Methionine is the most distinctive residue of this site on the cell shape determination protein CcmA from Gammaproteobacteria. It recurs across neighboring loops, offering flexible, hydrophobic side chains among glycines and small polar residues. The binder is a helical miniprotein of 87 residues. Its structures, like every gain, loss and tie described here, are estimated by computation rather than measured.

Target sequence: MSIEHGKIEGDIEITSEFKMHGMFTGNVTVKQGGHLILHGMAAKSLTVEPGAVVEVPGMVTGNVVNNGGTLHIAGTVSGQVIENSGETNISENAALG

Starting design: SELEEARRLFERSARLLRRLAREYGADEDRVEEMLEIFRGDAHNPKVVLAPMGAVYEYIRTGRLGLAPQAERTAAFLRELAADEAAQ

The two are predicted to dock like this:
């Protein structure tokens, strides 16, 4: 379990449990084995690959793309939510652009 | 227009949040970074207030993700309304 409160610059791939309270400045890809809980913010896009689990109580400025994982959005997505494959759940109170 | 409305809302919110950051002794550099991330979102009023509510939560607590989005957004809206009345 990784917990981050700071800023992570550049694109990142997540392959384990990761709780993010800070800011990703680049594109984020969550791969098989990854479990991201994004309480904070992502300044660009977030991509969910097969076998990944992603929860977004926080905010994504770009697009959120589900390519085969499990995705739950309770916060805000300023771009589009693109459901190519997998399971996507969007809470009633989510804010979508 | 929607664009003009979103820009005004962002700028008014950002001005208030910068003042509150000073008052609370929050990390003003981090608050400014958060605001710059959301400046691009100031084209759509539907997605401006929730991020501003998150920044307000951060200012008050030093943390993000403590309260559900609806709750933190409502708290910020009360601050924004109070600030408007005082101006």

At the start, the binder's second helix lies across target Met23, Met41 and Met59, and its third helix reaches target Met59, Thr76 and Leu96. The following loop and the fourth helix form hydrogen bonds, mostly to the target's backbone. The starting design serves as the running best until a variant outperforms it.

## Round 1: Positions 38 and 64

Replacing phenylalanine 38 with tyrosine and leucine 64 with methionine is computed to be unfavorable. Binder Phe38 rests against target Met41 and Met59, whereas tyrosine keeps only Met41. Binder Met64 preserves the backbone hydrogen bond to target His21, but its side chain shifts from that histidine toward Gly22 and Met41. A hydroxyl may sit poorly among methionines, although either replacement could be responsible.

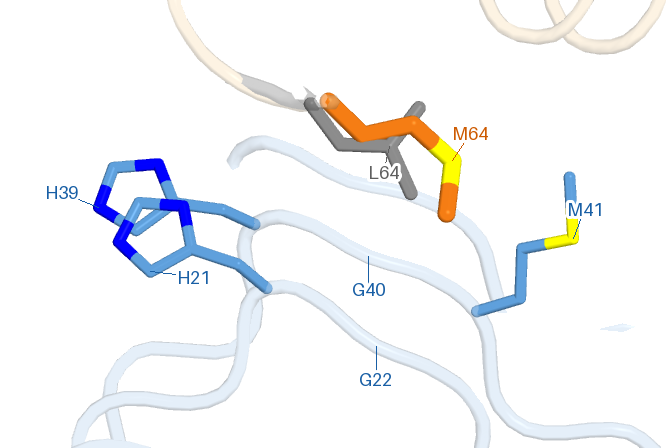
Leucine 64 to methionine near target His21, Gly22, Gly40 and Met41, with the old side chain in gray, the new one in orange and target residues in blue. These views use one predicted model apiece and draw its polar contacts as dashes; the description keeps to bonds found in a majority of the models.

## Round 2: Positions 34 and 37

With methionine 34 changed to leucine and isoleucine 37 to glutamate, predicted binding is sharply reduced. No reliable bound arrangement emerges. In the running best, these second-helix residues cover target Met41, Met23 and Ala43. Glutamate would bring a charge onto that nonpolar surface, a likely cause of the loss, though leucine's effect is not isolated.

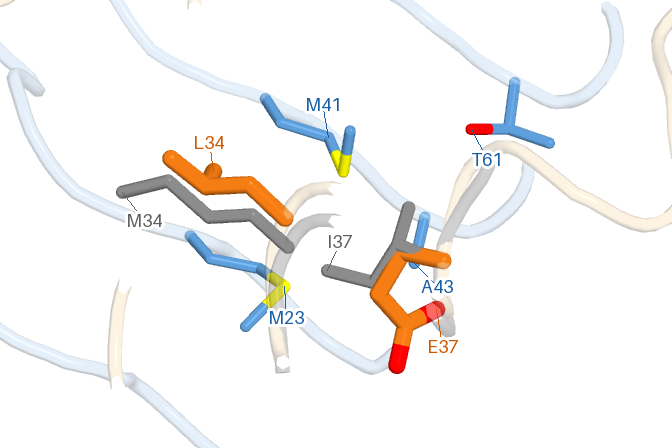
Isoleucine 37 to glutamate and methionine 34 to leucine, beside target Met23, Met41 and Ala43.

## Round 3: Positions 63 and 64

Arginine 63 to leucine, together with leucine 64 to isoleucine, gives a large predicted loss. In this binder loop, Leu63 still touches target His5, but Ile64 loses both the packing and the backbone hydrogen bond to target His21, retaining only Gly40. Distant binder contacts with target Thr76, Ser78 and Leu96 also lapse, suggesting that a disturbed loop alters how the whole binder sits.

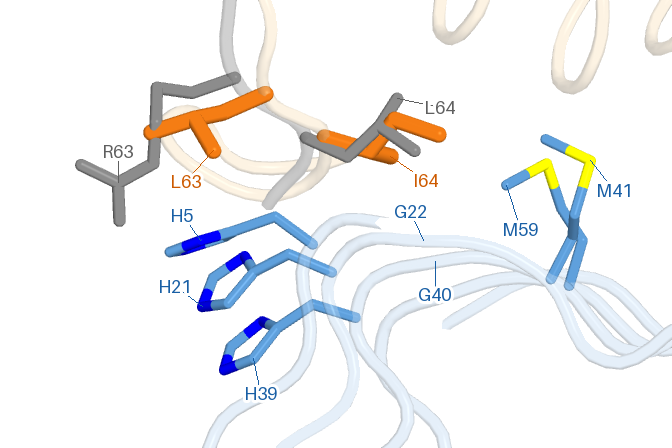
Leucine 64 to isoleucine and arginine 63 to leucine, near target His5, His21 and Gly40.

## Round 4: Positions 41 and 65

The variant carrying aspartate 41 to glutamate and glycine 65 to phenylalanine underperforms badly in silico. Its placement on the target is uncertain. Binder Asp41 originally hydrogen-bonds to target Ser78, and binder Gly65 just grazes target His39. A ring in place of glycine could crowd the target or strain the loop, while the longer glutamate could overshoot the serine.

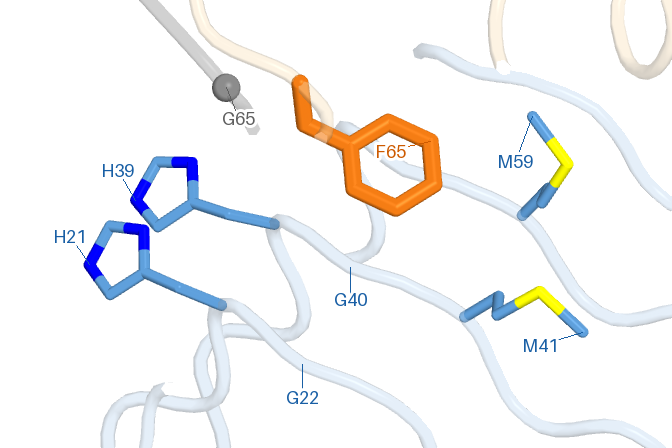
Glycine 65 to phenylalanine, near target His21, His39 and Gly40.

## Round 5: Positions 33 and 37

Changing glutamate 33 to aspartate and isoleucine 37 to leucine reduces predicted binding. The shorter binder Asp33 maintains the salt bridge to target Lys7 but no longer reaches Met23. Binder Leu37 keeps target Met23 and Ala43 and adds Met41. The lost packing at position 33 is therefore the more visible defect, though leucine's different shape may also matter.

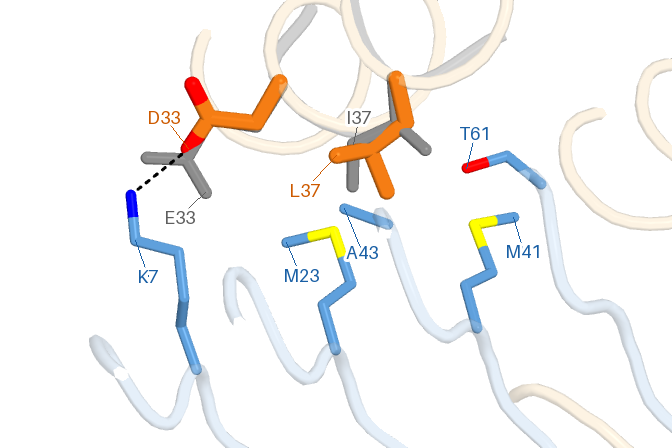
Isoleucine 37 to leucine and glutamate 33 to aspartate, with target Lys7, Met23, Met41 and Ala43.

## Round 6: Positions 33 and 69

Glutamate 33 to tryptophan with glutamine 69 to serine is computed to be strongly unfavorable. The model finds no dependable docking. Binder Gln69, on the fourth helix, ordinarily hydrogen-bonds to the backbone of target Gly75, Thr76 and Asn93, and serine is probably too short to span them. Tryptophan also removes the charge that pairs with target Lys7, so this round alone cannot assign the loss.

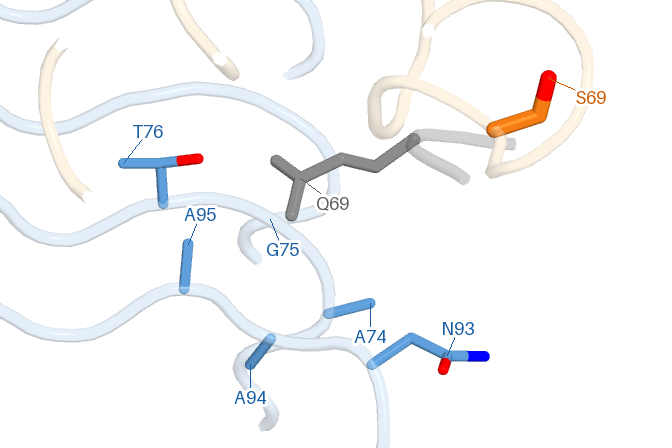
Glutamine 69 to serine, with the variant laid onto the earlier design's pose, near target Gly75, Thr76 and Asn93.

## Round 7: Positions 33 and 64

A large predicted loss follows from glutamate 33 to glutamine and leucine 64 to tyrosine. The complex cannot be modelled with confidence. Glutamine preserves the length of binder Glu33 but cannot form its salt bridge. Tyrosine may be too bulky for the place binder Leu64 occupies against target His21 and Gly40.

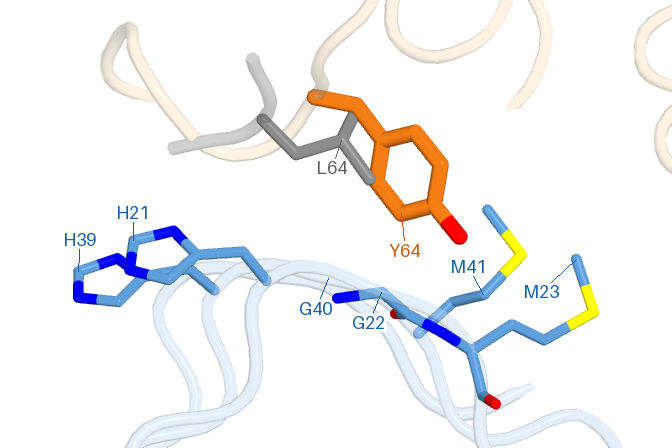
Leucine 64 to tyrosine, near target His21, Gly22 and Gly40.

## Round 8: Positions 69 and 72

When glutamine 69 becomes tyrosine and arginine 72 becomes isoleucine, predicted binding is greatly reduced. Binder Tyr69 gives up glutamine's hydrogen bonds, instead bonding to the backbone of target His39 and lying against Pro57, Gly58 and Met59. Binder Ile72 cannot reproduce arginine's bond to the backbone of target Pro57. The new packing apparently does not compensate for the fourth helix's original polar attachments.

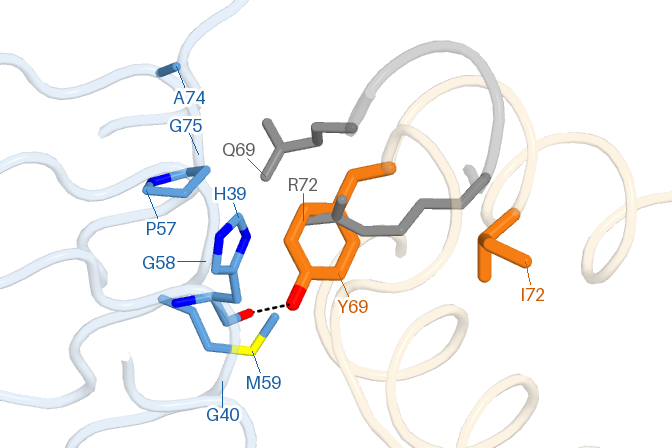
Glutamine 69 to tyrosine and arginine 72 to isoleucine, around target His39, Pro57, Met59 and Gly75.

## Round 9: Positions 51 and 77

Proline 51 to serine, paired with leucine 77 to glutamate, outperforms the running best in silico, and both replacements are carried forward. Binder Ser51 only brushes target Met59 and Thr76, where proline packed against Thr76, and position 77 has no lasting target contact in either form. Nearby, binder Lys46 gains a hydrogen bond to the backbone of target Ala94 and contact with Ala95. Removing proline may let the third helix settle better, but the replaced residues' own contacts do not explain the gain.

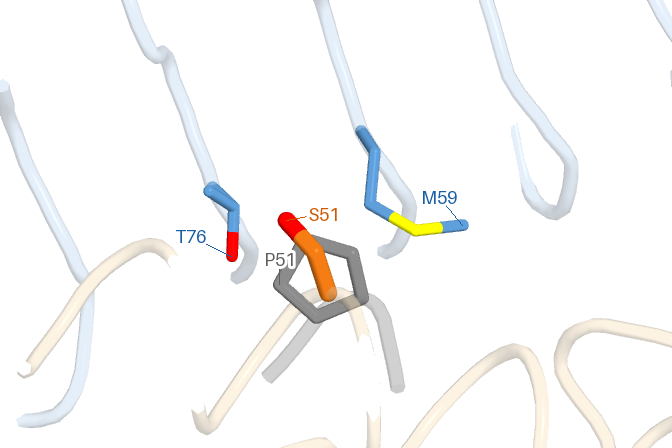
Proline 51 to serine, beside target Met59 and Thr76.

## Round 10: Positions 33 and 44

Glutamate 33 to aspartate, now combined with asparagine 44 to arginine, is computed to be unfavorable. Binder Arg44 turns a marginal loop contact into a hydrogen bond with the backbone of target Leu96 and packing against Gly97. Binder Asp33 again keeps target Lys7 and loses Met23. The recurrence suggests that charge alone is insufficient at position 33.

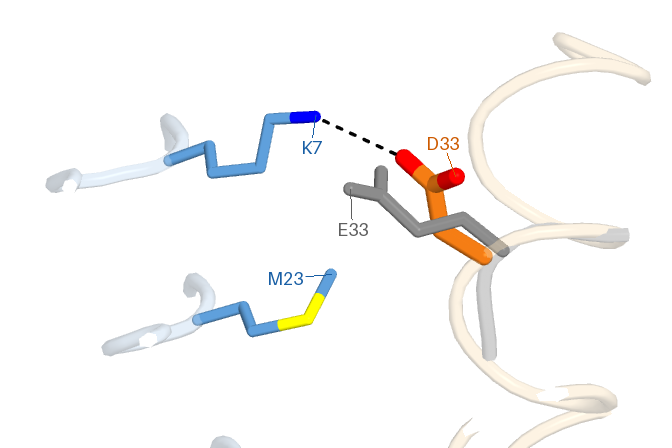
Glutamate 33 to aspartate, beside target Lys7 and Met23.

## Round 11: Positions 38 and 41

Predicted binding is improved by phenylalanine 38 to leucine and aspartate 41 to serine, and this variant becomes the running best. Binder Leu38 retains target Met41 but releases Met59. Binder Ser41 sits more lightly against target Thr61 and Ser78 than aspartate does, while binder Arg30 gains contact with target Met23. Since both replaced positions touch less, the benefit may come from relieving crowding or from no longer partly burying a charge.

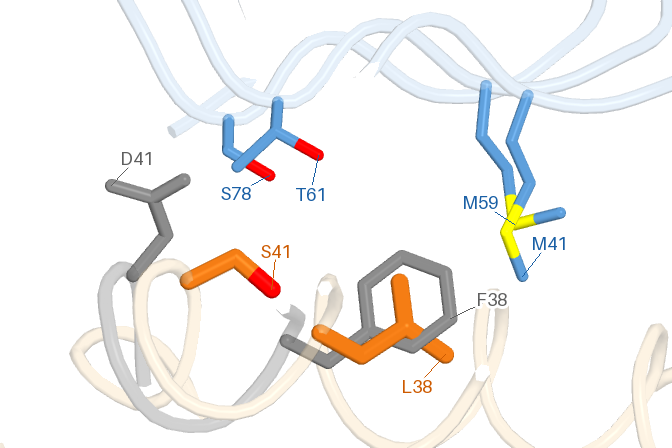
Phenylalanine 38 to leucine and aspartate 41 to serine, with target Met41, Met59, Thr61 and Ser78.

## Round 12: Positions 38 and 79

Returning leucine 38 to phenylalanine while changing glutamate 79 to arginine leaves predicted binding essentially unchanged, so neither is kept. Binder Phe38 recovers target Met59, while binder Arg30 loses Met23 and binder Gly65 loses a backbone hydrogen bond to target His39. Position 79 stays clear of the target. Leucine and phenylalanine thus seem interchangeable here, pointing tentatively to Ser41 as the source of the preceding gain.

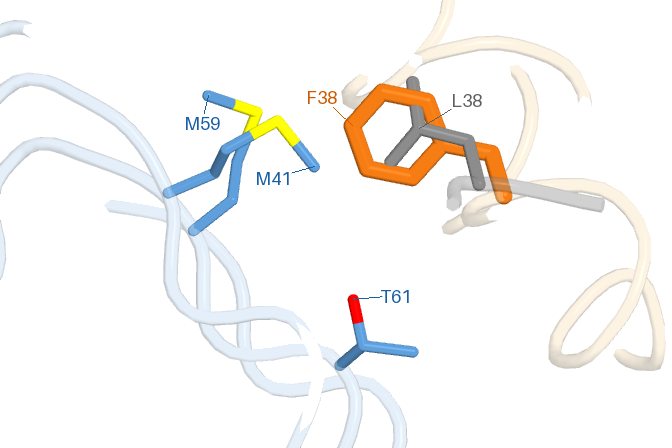
Leucine 38 to phenylalanine, near target Met41, Met59 and Thr61.

## Round 13: Positions 38 and 72

Leucine 38 to tyrosine and arginine 72 to lysine together produce a large predicted loss. Binder Tyr38 reaches target Met41 and Met59, but binder Met34 loses Met41 and binder Val47 loses Ala95 and Leu96. Binder Lys72 conserves the positive charge yet loses the hydrogen bond to target Pro57. Arginine's longer reach and broad hydrogen-bonding tip may be what counts, although tyrosine was also present in an earlier loss.

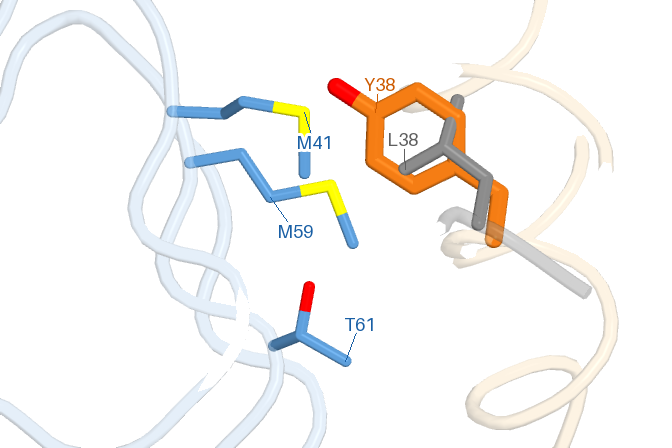
Leucine 38 to tyrosine, near target Met41, Met59 and Thr61.

## Round 14: Positions 30 and 33

Arginine 30 to valine with glutamate 33 to tryptophan is computed to be about neutral, and the running best stands. Binder Val30 preserves contact with target Met23. Binder Trp33 forfeits the salt bridge but spreads over target Lys7, Met23, Thr25 and Ala43, so packing can apparently substitute for charge. This tolerance implicates Ser69 in the loss of round 6, although the surrounding sequence has since changed.

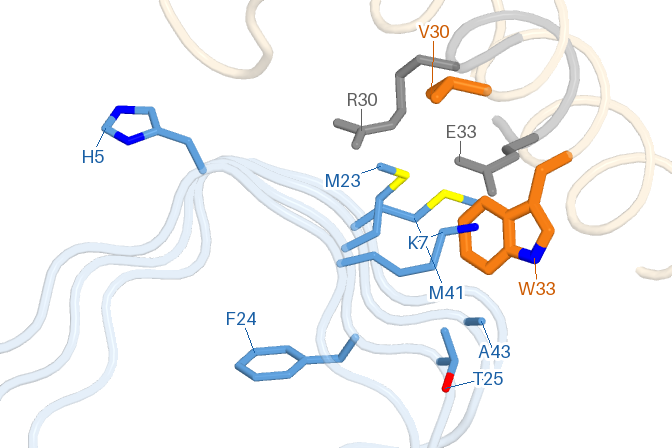
Glutamate 33 to tryptophan and arginine 30 to valine, over target Lys7, Met23, Thr25 and Ala43.

## Round 15: Positions 47 and 72

The combination of valine 47 to isoleucine and arginine 72 to tyrosine underperforms by a wide margin in silico. On the third helix, binder Ile47 keeps all of valine's contacts and adds target Gly97. Binder Tyr72, however, loses the bond to target Pro57, and binder Gln69 loses its bond to target Asn93. Every replacement of Arg72 has broken the Pro57 bond and accompanied a large loss, making it the likelier cause.

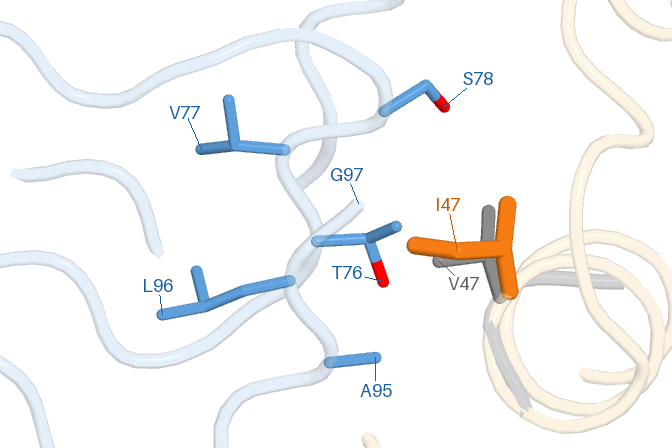
Valine 47 to isoleucine, among target Thr76, Ser78, Ala95, Leu96 and Gly97.

## Round 16: Positions 46 and 51

Lysine 46 to arginine and serine 51 to glutamine yield a predicted gain, and both enter the running best. Binder Arg46 keeps lysine's contact with target Ala95 and hydrogen-bonds to the backbone of Ala94. Binder Gln51 extends far enough to lie against target Met59 and bond to Ser78. Binder His43 also gains a backbone-to-backbone bond with target Gly97. These additions appear to outweigh what binder Val47 and Gln69 give up around target Thr76 and Ser78, though neither replacement can be credited alone.

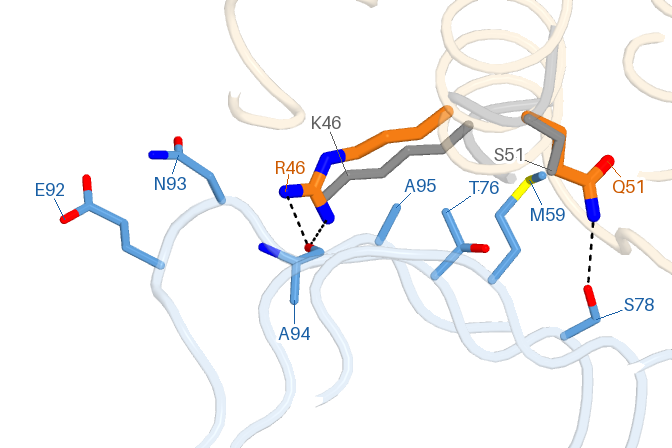
Lysine 46 to arginine and serine 51 to glutamine, with target Met59, Ser78, Ala94 and Ala95.

## Round 17: Positions 33 and 64

After glutamate 33 changes to threonine and leucine 64 to valine, predicted binding is much the same, and neither is adopted. Binder Thr33 loses target Lys7 but holds Met23. Binder Val64 trades target Gly40 for His21 and His39, and preserves the backbone bond to His21. Because valine is branched like isoleucine, branching alone is unlikely to explain round 3. New bonds from binder Arg30 to the backbone of target His5 and His21 may offset the lost salt bridge.

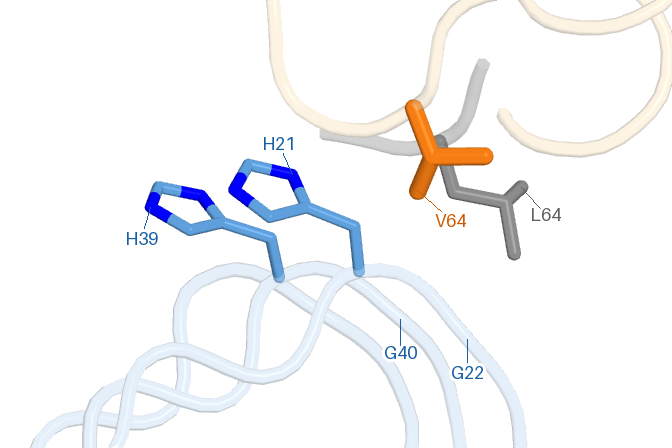
Leucine 64 to valine, near target His21, His39 and Gly40.

## What the predictions favor

The best design overall comes from round 16 and far outperforms the start in silico, with a confidently modelled interface. It differs from the start by Leu38, Ser41, Arg46, Gln51 and Glu77.

Final design: SELEEARRLFERSARLLRRLAREYGADEDRVEEMLEILRGSAHNPRVVLAQMGAVYEYIRTGRLGLAPQAERTAAFERELAADEAAQ

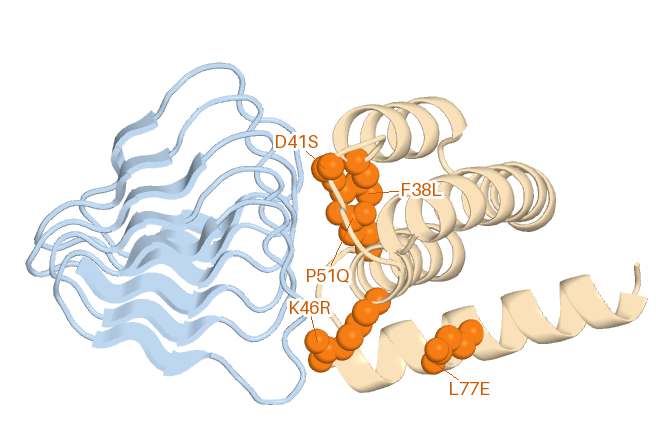
The whole final complex, with the target in pale blue, the binder in pale orange and side chains that differ from the start as orange spheres.

Because replacements come in pairs, preferences at single positions remain inferences. The predictions favor nonpolar coverage of the target's methionines by binder Met34, Ile37, Ala54 and either leucine or phenylalanine at 38, with Val47 against target Ala95 and Leu96. Binder position 33 does best when it touches target Met23, whether through glutamate, threonine or tryptophan, and its salt bridge appears dispensable.

Around this patch, the predictions favor hydrogen bonds to exposed target backbone: binder Gln69 to Gly75 and Asn93, Arg72 to Pro57, and Arg46 to Ala94. Target Ser78 is well served by a small, neutral serine at binder position 41 and a longer glutamine at 51. The binder loop suits leucine or valine at 64, with its backbone bonded to target His21, followed by glycine at 65.

The choices to avoid, as computed, are a charge at binder position 37, aspartate at 33, tyrosine at 38, aromatic bulk at 64 or 65, loop changes that break the His21 bond, and the replacement of Gln69 or Arg72.